# Shaping a minibinder for a Deinococcus GCN5 N-acetyltransferase

The target is a GCN5 N-acetyltransferase from Deinococcus, or possibly one domain of it.

Target sequence: MTTAFHVVPFSPEYDSSAFESLDQHLTAYLKEGRAQRDLSTGQAAVFLMVDEAERVQGYYTLSSASVPRKEAFSGTQARKFPYPQVAVTLLGRVAIHKDLRGQGIGTDLILHALRQAARAAETVASYAVILDAKKVTALYARLGFVPFKDQPLKLFLPIETIRQLP

The site combines the target's N-terminal strand with a neighboring helix that runs through Asp108, His112 and Arg115. A 90-residue minibinder pairs one of its own strands with the target's.

Starting binder: GKTYENAVLSVTKNKVNLRVIRGDSEEIVLMPADEFERRAKKALKEAETEEDKEKVRRMLEFLKIERKAPTGEGFPTKLPEKIINILTGN

Predicted complex (target, then binder):
């Protein structure tokens, strides 16, 4: 069976009623109005993956953030930054419908998010995309994500590296 | 001139993930690997230049390799809209 999806900016016109991921908190974020609130209060940009019936099948969020250079980078790496806080972009949430797992869709959404972040970095400076991983660090390692100093599940990917991705 | 679109092919088990980037929009198409092969063979016949035919041949070779030893890596290429439409079913 052939299925097509499109990634679009958040709109309440898209149907999230049947969306269900493996993480109930990520499901609730979309279905209980929190995504709309984050968007309207400037806390996150939200992007939806929708099918041909305009039903939501996945999403991600991007936010501006900063991280202490001493927590994120080794001493040698940290010295290149002139300030104690480093401007970054947070990939705060990524979710797909539980039935879409194992088909590369999660990777597609992450790659879309990385391109959006790199585009935004052209006008609002950001050194890297960061995320908090729960598991699946092999996927993020394949994309080139590197752990923070002493925090193996906090990861970053420099914007300059993202611009070199296909 | 023709408009060329970015496409990235990846293979997961017996399925194909074809990601098409058209300016600011993105389409992701999932289909059985055999269906993609059928469409790619049609696209090979309908491609108008030898350069475009070679791109489609490389996609077919990538499919063959990945089905035998999946890595999950993407195969990026640029194809004219006519060929993209054949592959996506649009």
């Amino acid at each position: 069976m052939t299925t097509a999806f499109h990634v679009v900016p958040f709109s309440p016109e898209y149907d999230s009623s049947a969306f269900e991921s493996l993480d109930q908190h990520l499901t609730a974020y979309l279905k209980e109005g929190r995504a709309q609130r984050d968007l309207s209060t400037g806390q996150a940009a939200v992007f939806l993956m929708v099918d041909e019936a305009e039903r939501v099948q996945g999403y991600y969020t991007l936010s501006s953030a900063s991280v202490p250079r001493k927590e994120a980078f080794s001493g040698t790496q940290a010295r290149k930054f002139p300030y104690p806080q480093v401007a970054v972009t947070l990939l705060g949430r990524v979710a797909i419908h539980k039935d879409l797992r194992g088909q590369g869709i999660g990777t597609d959404l992450i790659l879309h998010a990385l391109r959006q972040a790199a585009r935004a970095a052209e006008t609002v400076a950001s050194y890297a995309v960061i995320l908090d991983a729960k598991k699946v660090t092999a996927l993020y390692a394949r994309l080139g994500f590197v752990p923070f100093k002493d925090q193996p599940l906090k990861l970053f990917l420099p914007i300059e590296t993202i611009r070199q991705l296909p | 001139g023709k408009t060329y679109e970015n496409a990235v092919l990846s293979v997961t088990k017996n399925k194909v993930n074809l990601r098409v980037i058209r300016g600011d929009s993105e389409e992701i198409v999932l289909m059985p690997a055999d269906e993609f092969e059928r469409r790619a063979k049609k696209a090979l016949k309908e491609a108008e230049t030898e350069e475009d035919k070679e791109k489609v041949r490389r996609m077919l070779e990538f499919l063959k390799i990945e089905r035998k030893a999946p890595t999950g890596e993407g195969f990026p290429t640029k194809l004219p809209e006519k060929i993209i439409n054949i592959l996506t079913g649009n």

All structures and binding changes here come from computation, and none has been checked by measurement. Each variant mutates the parent sequence, meaning the best binder so far, and is compared with it.

## Facing the helix and the strand edge

The first variant combines p.Lys15Arg and p.Arg19Met. Binder Lys15 grazes target Gln103, while Arg19 forms a salt bridge with target Asp108, touches Leu111 and sits near the like-charged Arg115. This binder is predicted to underperform the parent. It has no reliable pose; losing the salt bridge may contribute, but the two mutations cannot be separated.

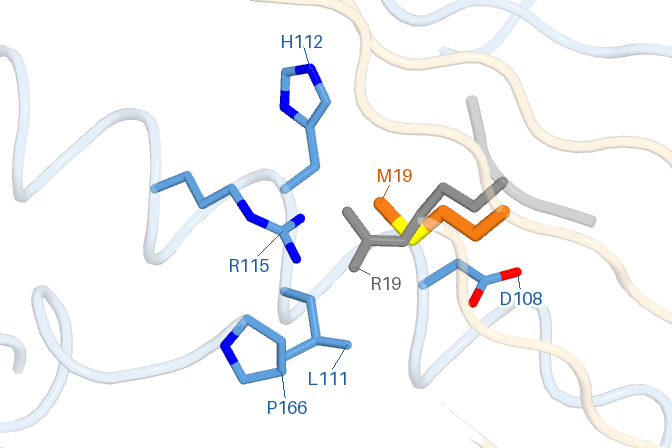
Position 19 with p.Arg19Met, showing the old side chain in gray, the new in orange, and target Asp108, Leu111, His112, Arg115 and Pro166 in blue. Each close-up shows one of several predicted models, with close polar atoms joined by dashes; the text goes by what most predictions agree on, which may be fewer bonds.

Next come p.Glu27His and p.Thr71Tyr. Binder Glu27 lies against target His6, and Thr71, in a loop, makes no lasting contact. The predicted binding outlook is strongly negative. The model cannot place this variant confidently, leaving the cause unclear.

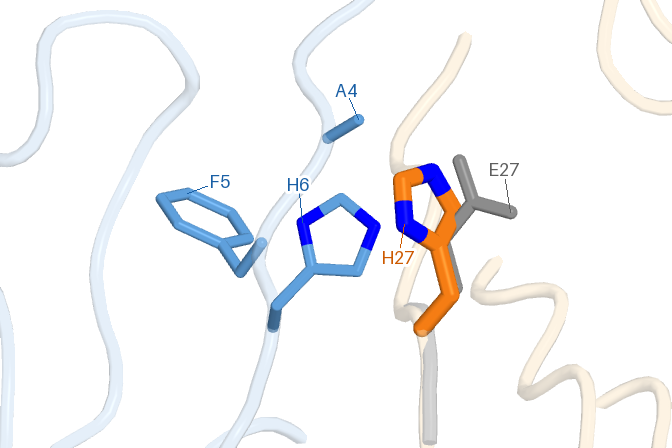
The p.Glu27His variant laid onto the parent's pose, with target Ala4, Phe5 and His6.

The pair p.Arg19Thr and p.Glu26Asp alters Asp108's partner along with binder Glu26, which touches target His112 and forms a salt bridge with Arg115. Predicted affinity declines steeply, and no dependable pose emerges. Threonine has no charge and aspartate has less reach than glutamate, so both bridges may suffer.

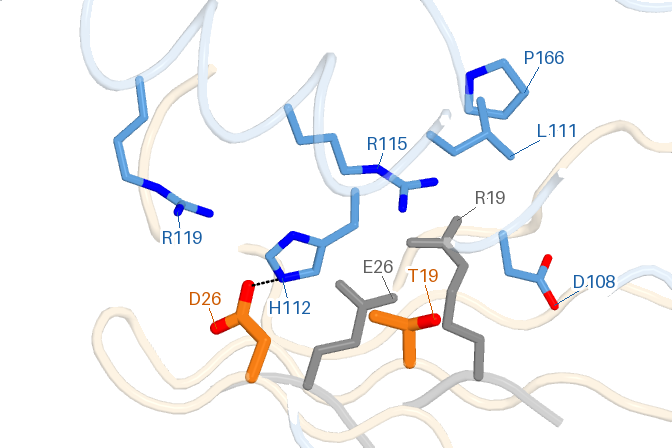
The mutations p.Glu26Asp and p.Arg19Thr near target Asp108, Leu111, His112, Arg115, Arg119 and Pro166.

Another variant joins p.Glu26Met, at that same Arg115 bridge, with p.Pro76Tyr, where the binder's proline rests on target Pro166. The computed effect is favorable, and both mutations enter the parent sequence. Met26 packs against target Val7, Asp108 and His112 and makes a backbone hydrogen bond with Val7. Tyr76 keeps the Pro166 contact, and binder Arg19 no longer sits close to Arg115. Broader packing may outweigh the lost bridge, though this variant cannot divide the credit.

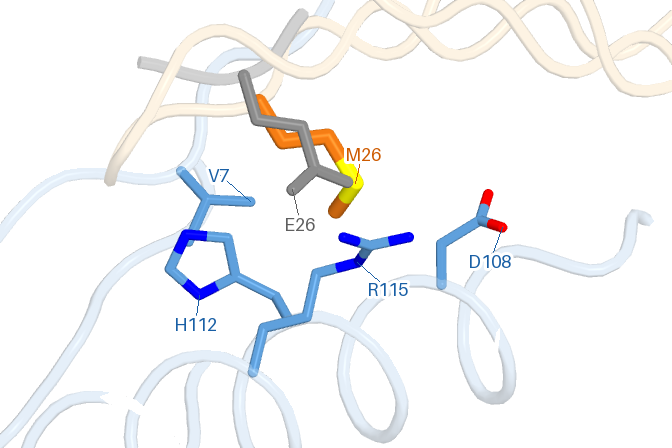
The mutation p.Glu26Met among target Val7, Asp108, His112 and Arg115.

## Around the hairpin turn

The mutation p.Gly23Glu adds a side chain in the loop between the binder's second and third strands, where glycine just brushes target Arg119. The modelled hold becomes much looser, with no trustworthy pose. Despite the attractive charge pairing, the turn may need backbone angles that only glycine adopts easily.

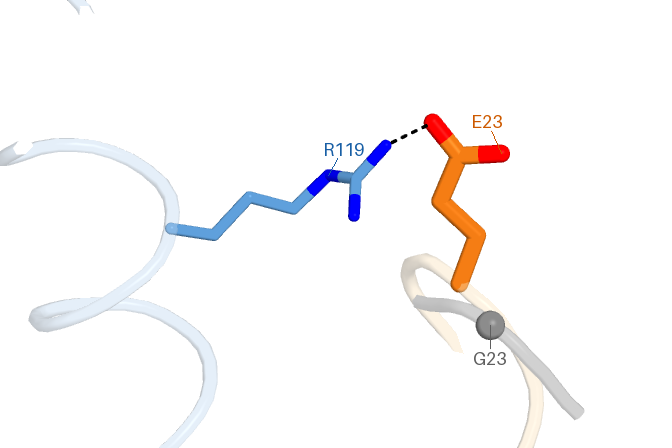
The mutation p.Gly23Glu beside target Arg119.

Along the third strand, p.Ile28Val comes with p.Pro32Tyr. Binder Ile28 pairs its backbone with target Phe5 and packs against Phe5 and Asp108, while Pro32 touches target Met1. Binding is predicted to weaken greatly, and the pose is uncertain. Valine could leave a gap, or replacing proline could disturb the strand's end.

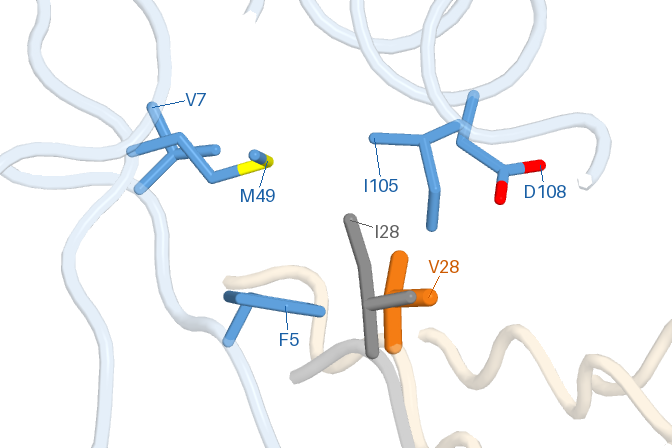
The mutation p.Ile28Val with target Phe5, Val7, Met49, Ile105 and Asp108.

With p.Ile21Val, the binder loses one methyl group from a residue that now only skims target Arg115. This variant is predicted to outperform the parent by a wide margin and becomes the new parent sequence. Val21 also makes little contact, but its surroundings shift. Binder Gly23 gains a backbone hydrogen bond to Arg115, and Leu30 packs on target Gln103. Meanwhile, binder Asp24 loses a backbone hydrogen bond to target His112, and Met26 leaves Val7. The smaller side chain perhaps lets the hairpin settle better against the helix.

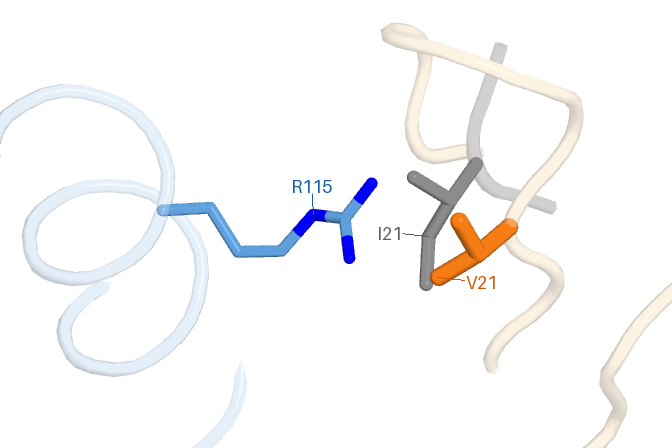
The mutation p.Ile21Val next to target Arg115.

## The rim of the interface

The mutations p.Lys15Leu and p.Glu27Val replace the binder's light touch on target Gln103 and its contact with target His6. The predicted outlook is neutral, so the parent stays. Leu15 packs on Gln103 and Val27 on His6, apparently adding little.

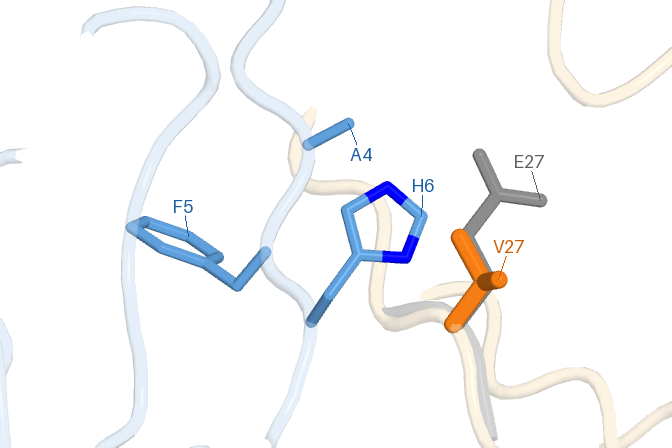
The mutation p.Glu27Val, from the double variant, with target Ala4, Phe5 and His6.

Taken alone, p.Glu27Val again removes the acid beside target His6. Computed affinity hardly departs from the parent's. Valine preserves the packing, suggesting that this contact does not depend on a negative charge.

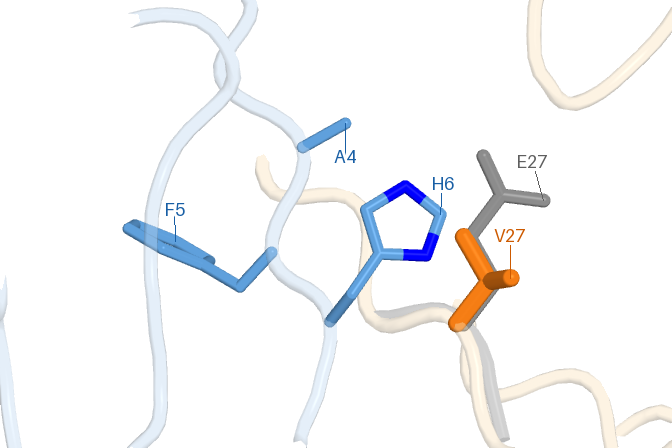
The single mutation p.Glu27Val with target Ala4, Phe5 and His6.

Next, p.Asp24Trp is paired with p.Met31Leu. Binder Asp24 packs against target Arg119 and forms a salt bridge with it, and Met31 touches target Thr2. The predicted effect is highly detrimental. Both new residues keep the packing, and binder Met26 picks up target Asp108, but the bridge disappears, as does Leu30's contact with target Gln103. The missing charge is a plausible cause, although it is not isolated.

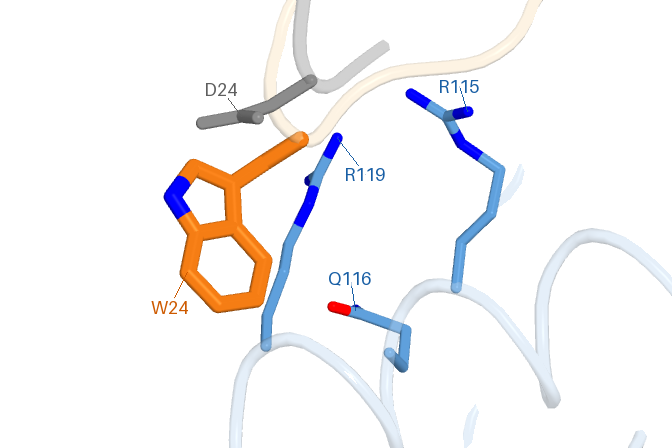
The mutation p.Asp24Trp near target Arg115, Gln116 and Arg119.

In the binder's first helix, p.Arg39Ile replaces a residue that scarcely reaches target Thr2. The modelled grip loosens sharply. Ile39 makes no stable contact, and the interface rearranges: binder Tyr4, Leu9 and Glu35 meet target Arg115, Asp108 and Thr2, respectively, while the Arg19 salt bridge and Gly23 hydrogen bond vanish. Arg39 may support the binding geometry indirectly.

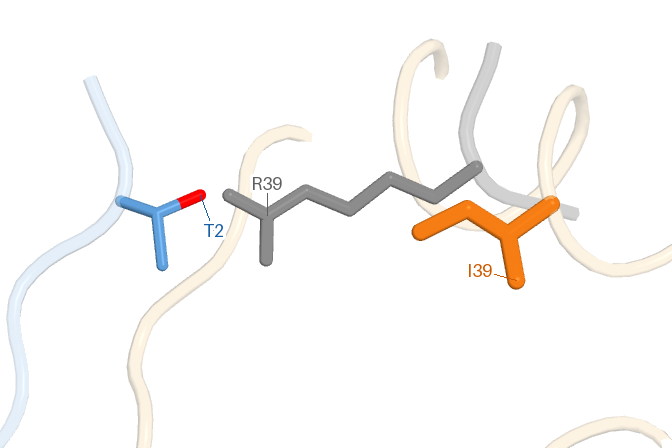
The mutation p.Arg39Ile near target Thr2.

## The patch around target Phe5 and Ile105

Binder Leu30 pairs its backbone with target Thr3 and nestles among Phe5, Gln103 and Ile105. The mutation p.Leu30Ile moves its branch point. The prediction is much weaker binding. Ile30 keeps the backbone bond and Ile105 but loses Phe5 and Gln103, suggesting a poorer fit. Binder Met26 gains target contacts at Val7 and Asp108, but the Gly23 hydrogen bond goes and Arg19 again nears Arg115.

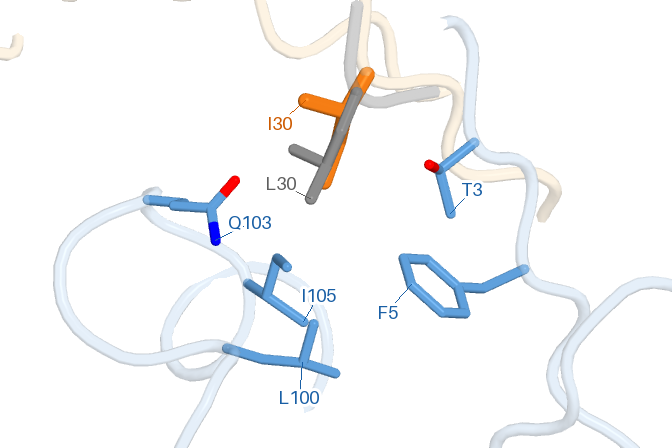
The mutation p.Leu30Ile among target Thr3, Phe5, Leu100, Gln103 and Ile105.

The mutation p.Leu30Met puts an unbranched chain in place of that same leucine. This binder is expected to fall far short of the parent. Met30 retains the backbone bond but packs only on target Gln103, and the Gly23 hydrogen bond is lost again. Hydrophobicity alone seems insufficient, since both replacements lose target Phe5.

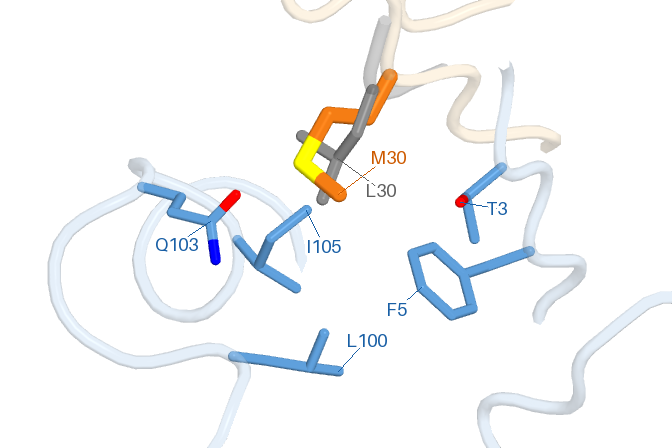
The mutation p.Leu30Met among target Thr3, Phe5, Leu100, Gln103 and Ile105.

Nearby, p.Asn17Asp accompanies p.Val21Ala. Binder Asn17 hydrogen-bonds to target Asp108 and the Gln103 backbone, while Val21 grazes target Arg115. The computed outlook is very poor, with no convincing pose. Aspartate lacks asparagine's side-chain hydrogen-bond donor and could repel Asp108, while alanine might support the strand less well.

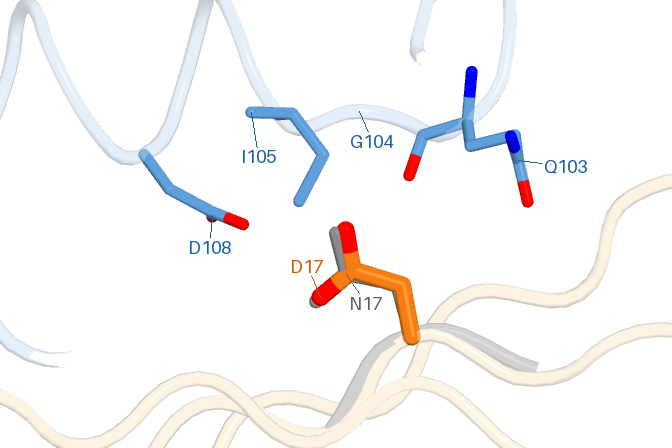
The p.Asn17Asp variant laid onto the parent's pose, with target Gln103, Gly104, Ile105 and Asp108.

With p.Leu30Arg, a charged residue replaces the leucine lying against target Phe5, Gln103 and Ile105. Predicted affinity drops heavily, and no reliable pose is found. A long, charged side chain probably fits this largely nonpolar patch badly.

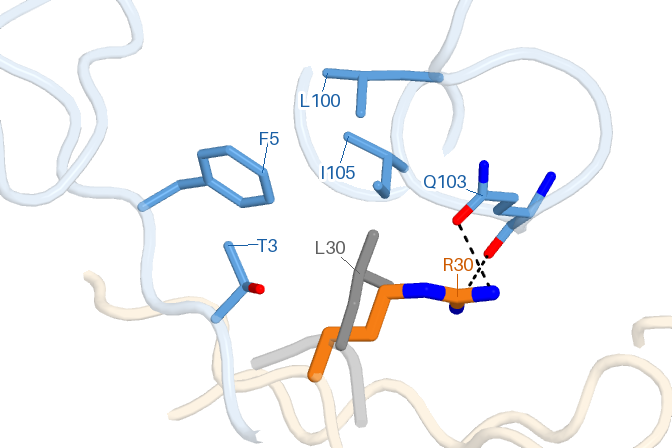
The mutation p.Leu30Arg among target Thr3, Phe5, Leu100, Gln103 and Ile105.

## Along the target helix

The mutation p.Met26Glu restores the starting residue where methionine now packs on target Leu111 and His112. Its modelled effect is strongly unfavorable. Glu26 keeps His112 and regains the Arg115 salt bridge but loses Leu111. The Gly23 hydrogen bond and Asp24's packing on target Arg119 also go, and binder Arg19 moves near Arg115. This reversal isolates position 26 and suggests that nonpolar packing is worth more here than the bridge.

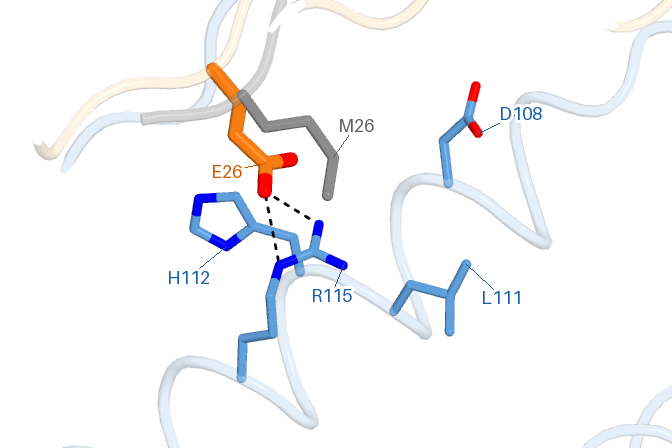
The mutation p.Met26Glu with target Asp108, Leu111, His112 and Arg115.

The mutation p.Arg19Lys keeps a positive charge where arginine packs against target Asp108 and bridges to it. The predicted hold is looser. Lys19 preserves both interactions, and binder Met26 and Ile28 gain some packing, but the Gly23 hydrogen bond disappears, along with contacts to target His6 and Gln103. Arginine's broader head group may position the sheet better.

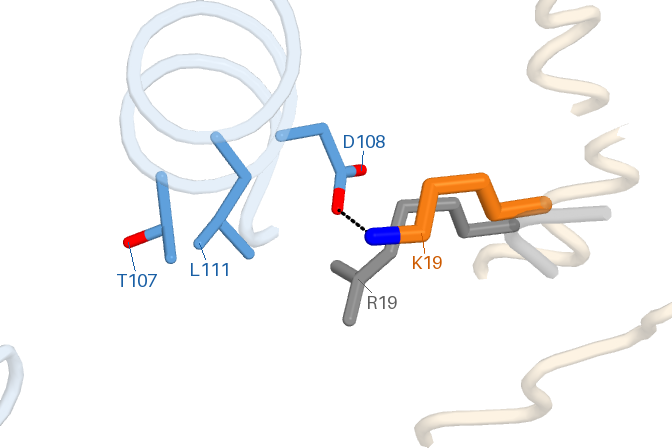
The mutation p.Arg19Lys with target Thr107, Asp108 and Leu111.

The mutation p.Lys15Glu reverses the charge of a binder residue that only brushes target Gln103. Predicted binding is essentially unchanged, and the parent stays. Glu15 hydrogen-bonds to Gln103 and Val21 packs on target Arg115, but a bond at the rim may gain little over one to water.

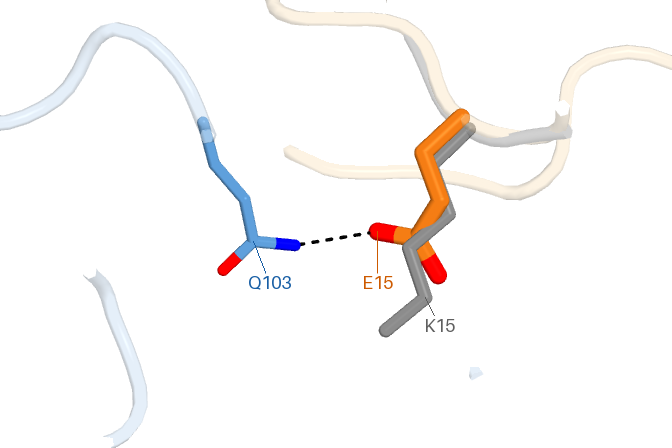
The mutation p.Lys15Glu beside target Gln103.

## The whole interface

The best design carries p.Ile21Val, p.Glu26Met and p.Pro76Tyr. It has a confidently modelled interface and is predicted to bind far better than the starting binder.

Final binder: GKTYENAVLSVTKNKVNLRVVRGDSMEIVLMPADEFERRAKKALKEAETEEDKEKVRRMLEFLKIERKAPTGEGFYTKLPEKIINILTGN

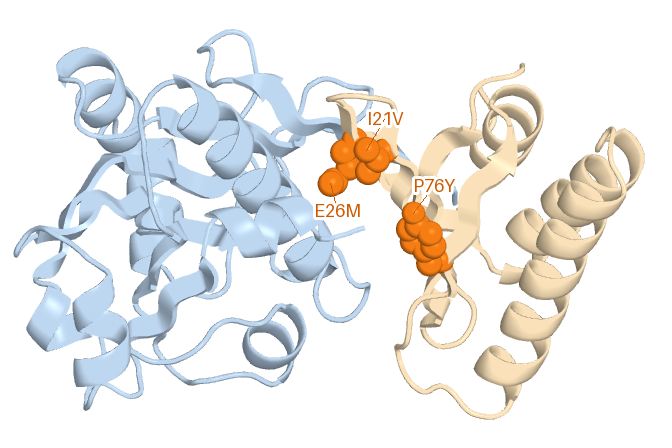
The final complex, with the target in pale blue, the binder in pale orange, and side chains that differ from the start as orange spheres.

The predictions favor a binder strand that pairs with target Thr3 and Phe5 through Ile28 and Leu30, with leucine's shape preferred at position 30. Against the target helix, they favor nonpolar Met26 on Leu111 and His112, arginine at 19 opposite Asp108, and compact Val21 beside a flexible Gly23 whose backbone can reach Arg115. Binder Arg39 is worth keeping despite its minimal contact.

Binder Asn17 offers a hydrogen-bond donor near target Asp108, Asp24 an acid for Arg119, and Tyr76 packing on Pro166, although none of these positions, nor Ile28, is tested alone. Position 15 appears tolerant, and position 27 accepts valine.

The models argue against glutamate at 23 or 26, lysine at 19, and isoleucine, methionine or arginine at 30. Above all, they favor keeping the hairpin seated on the helix, since an added contact can come at the expense of several others.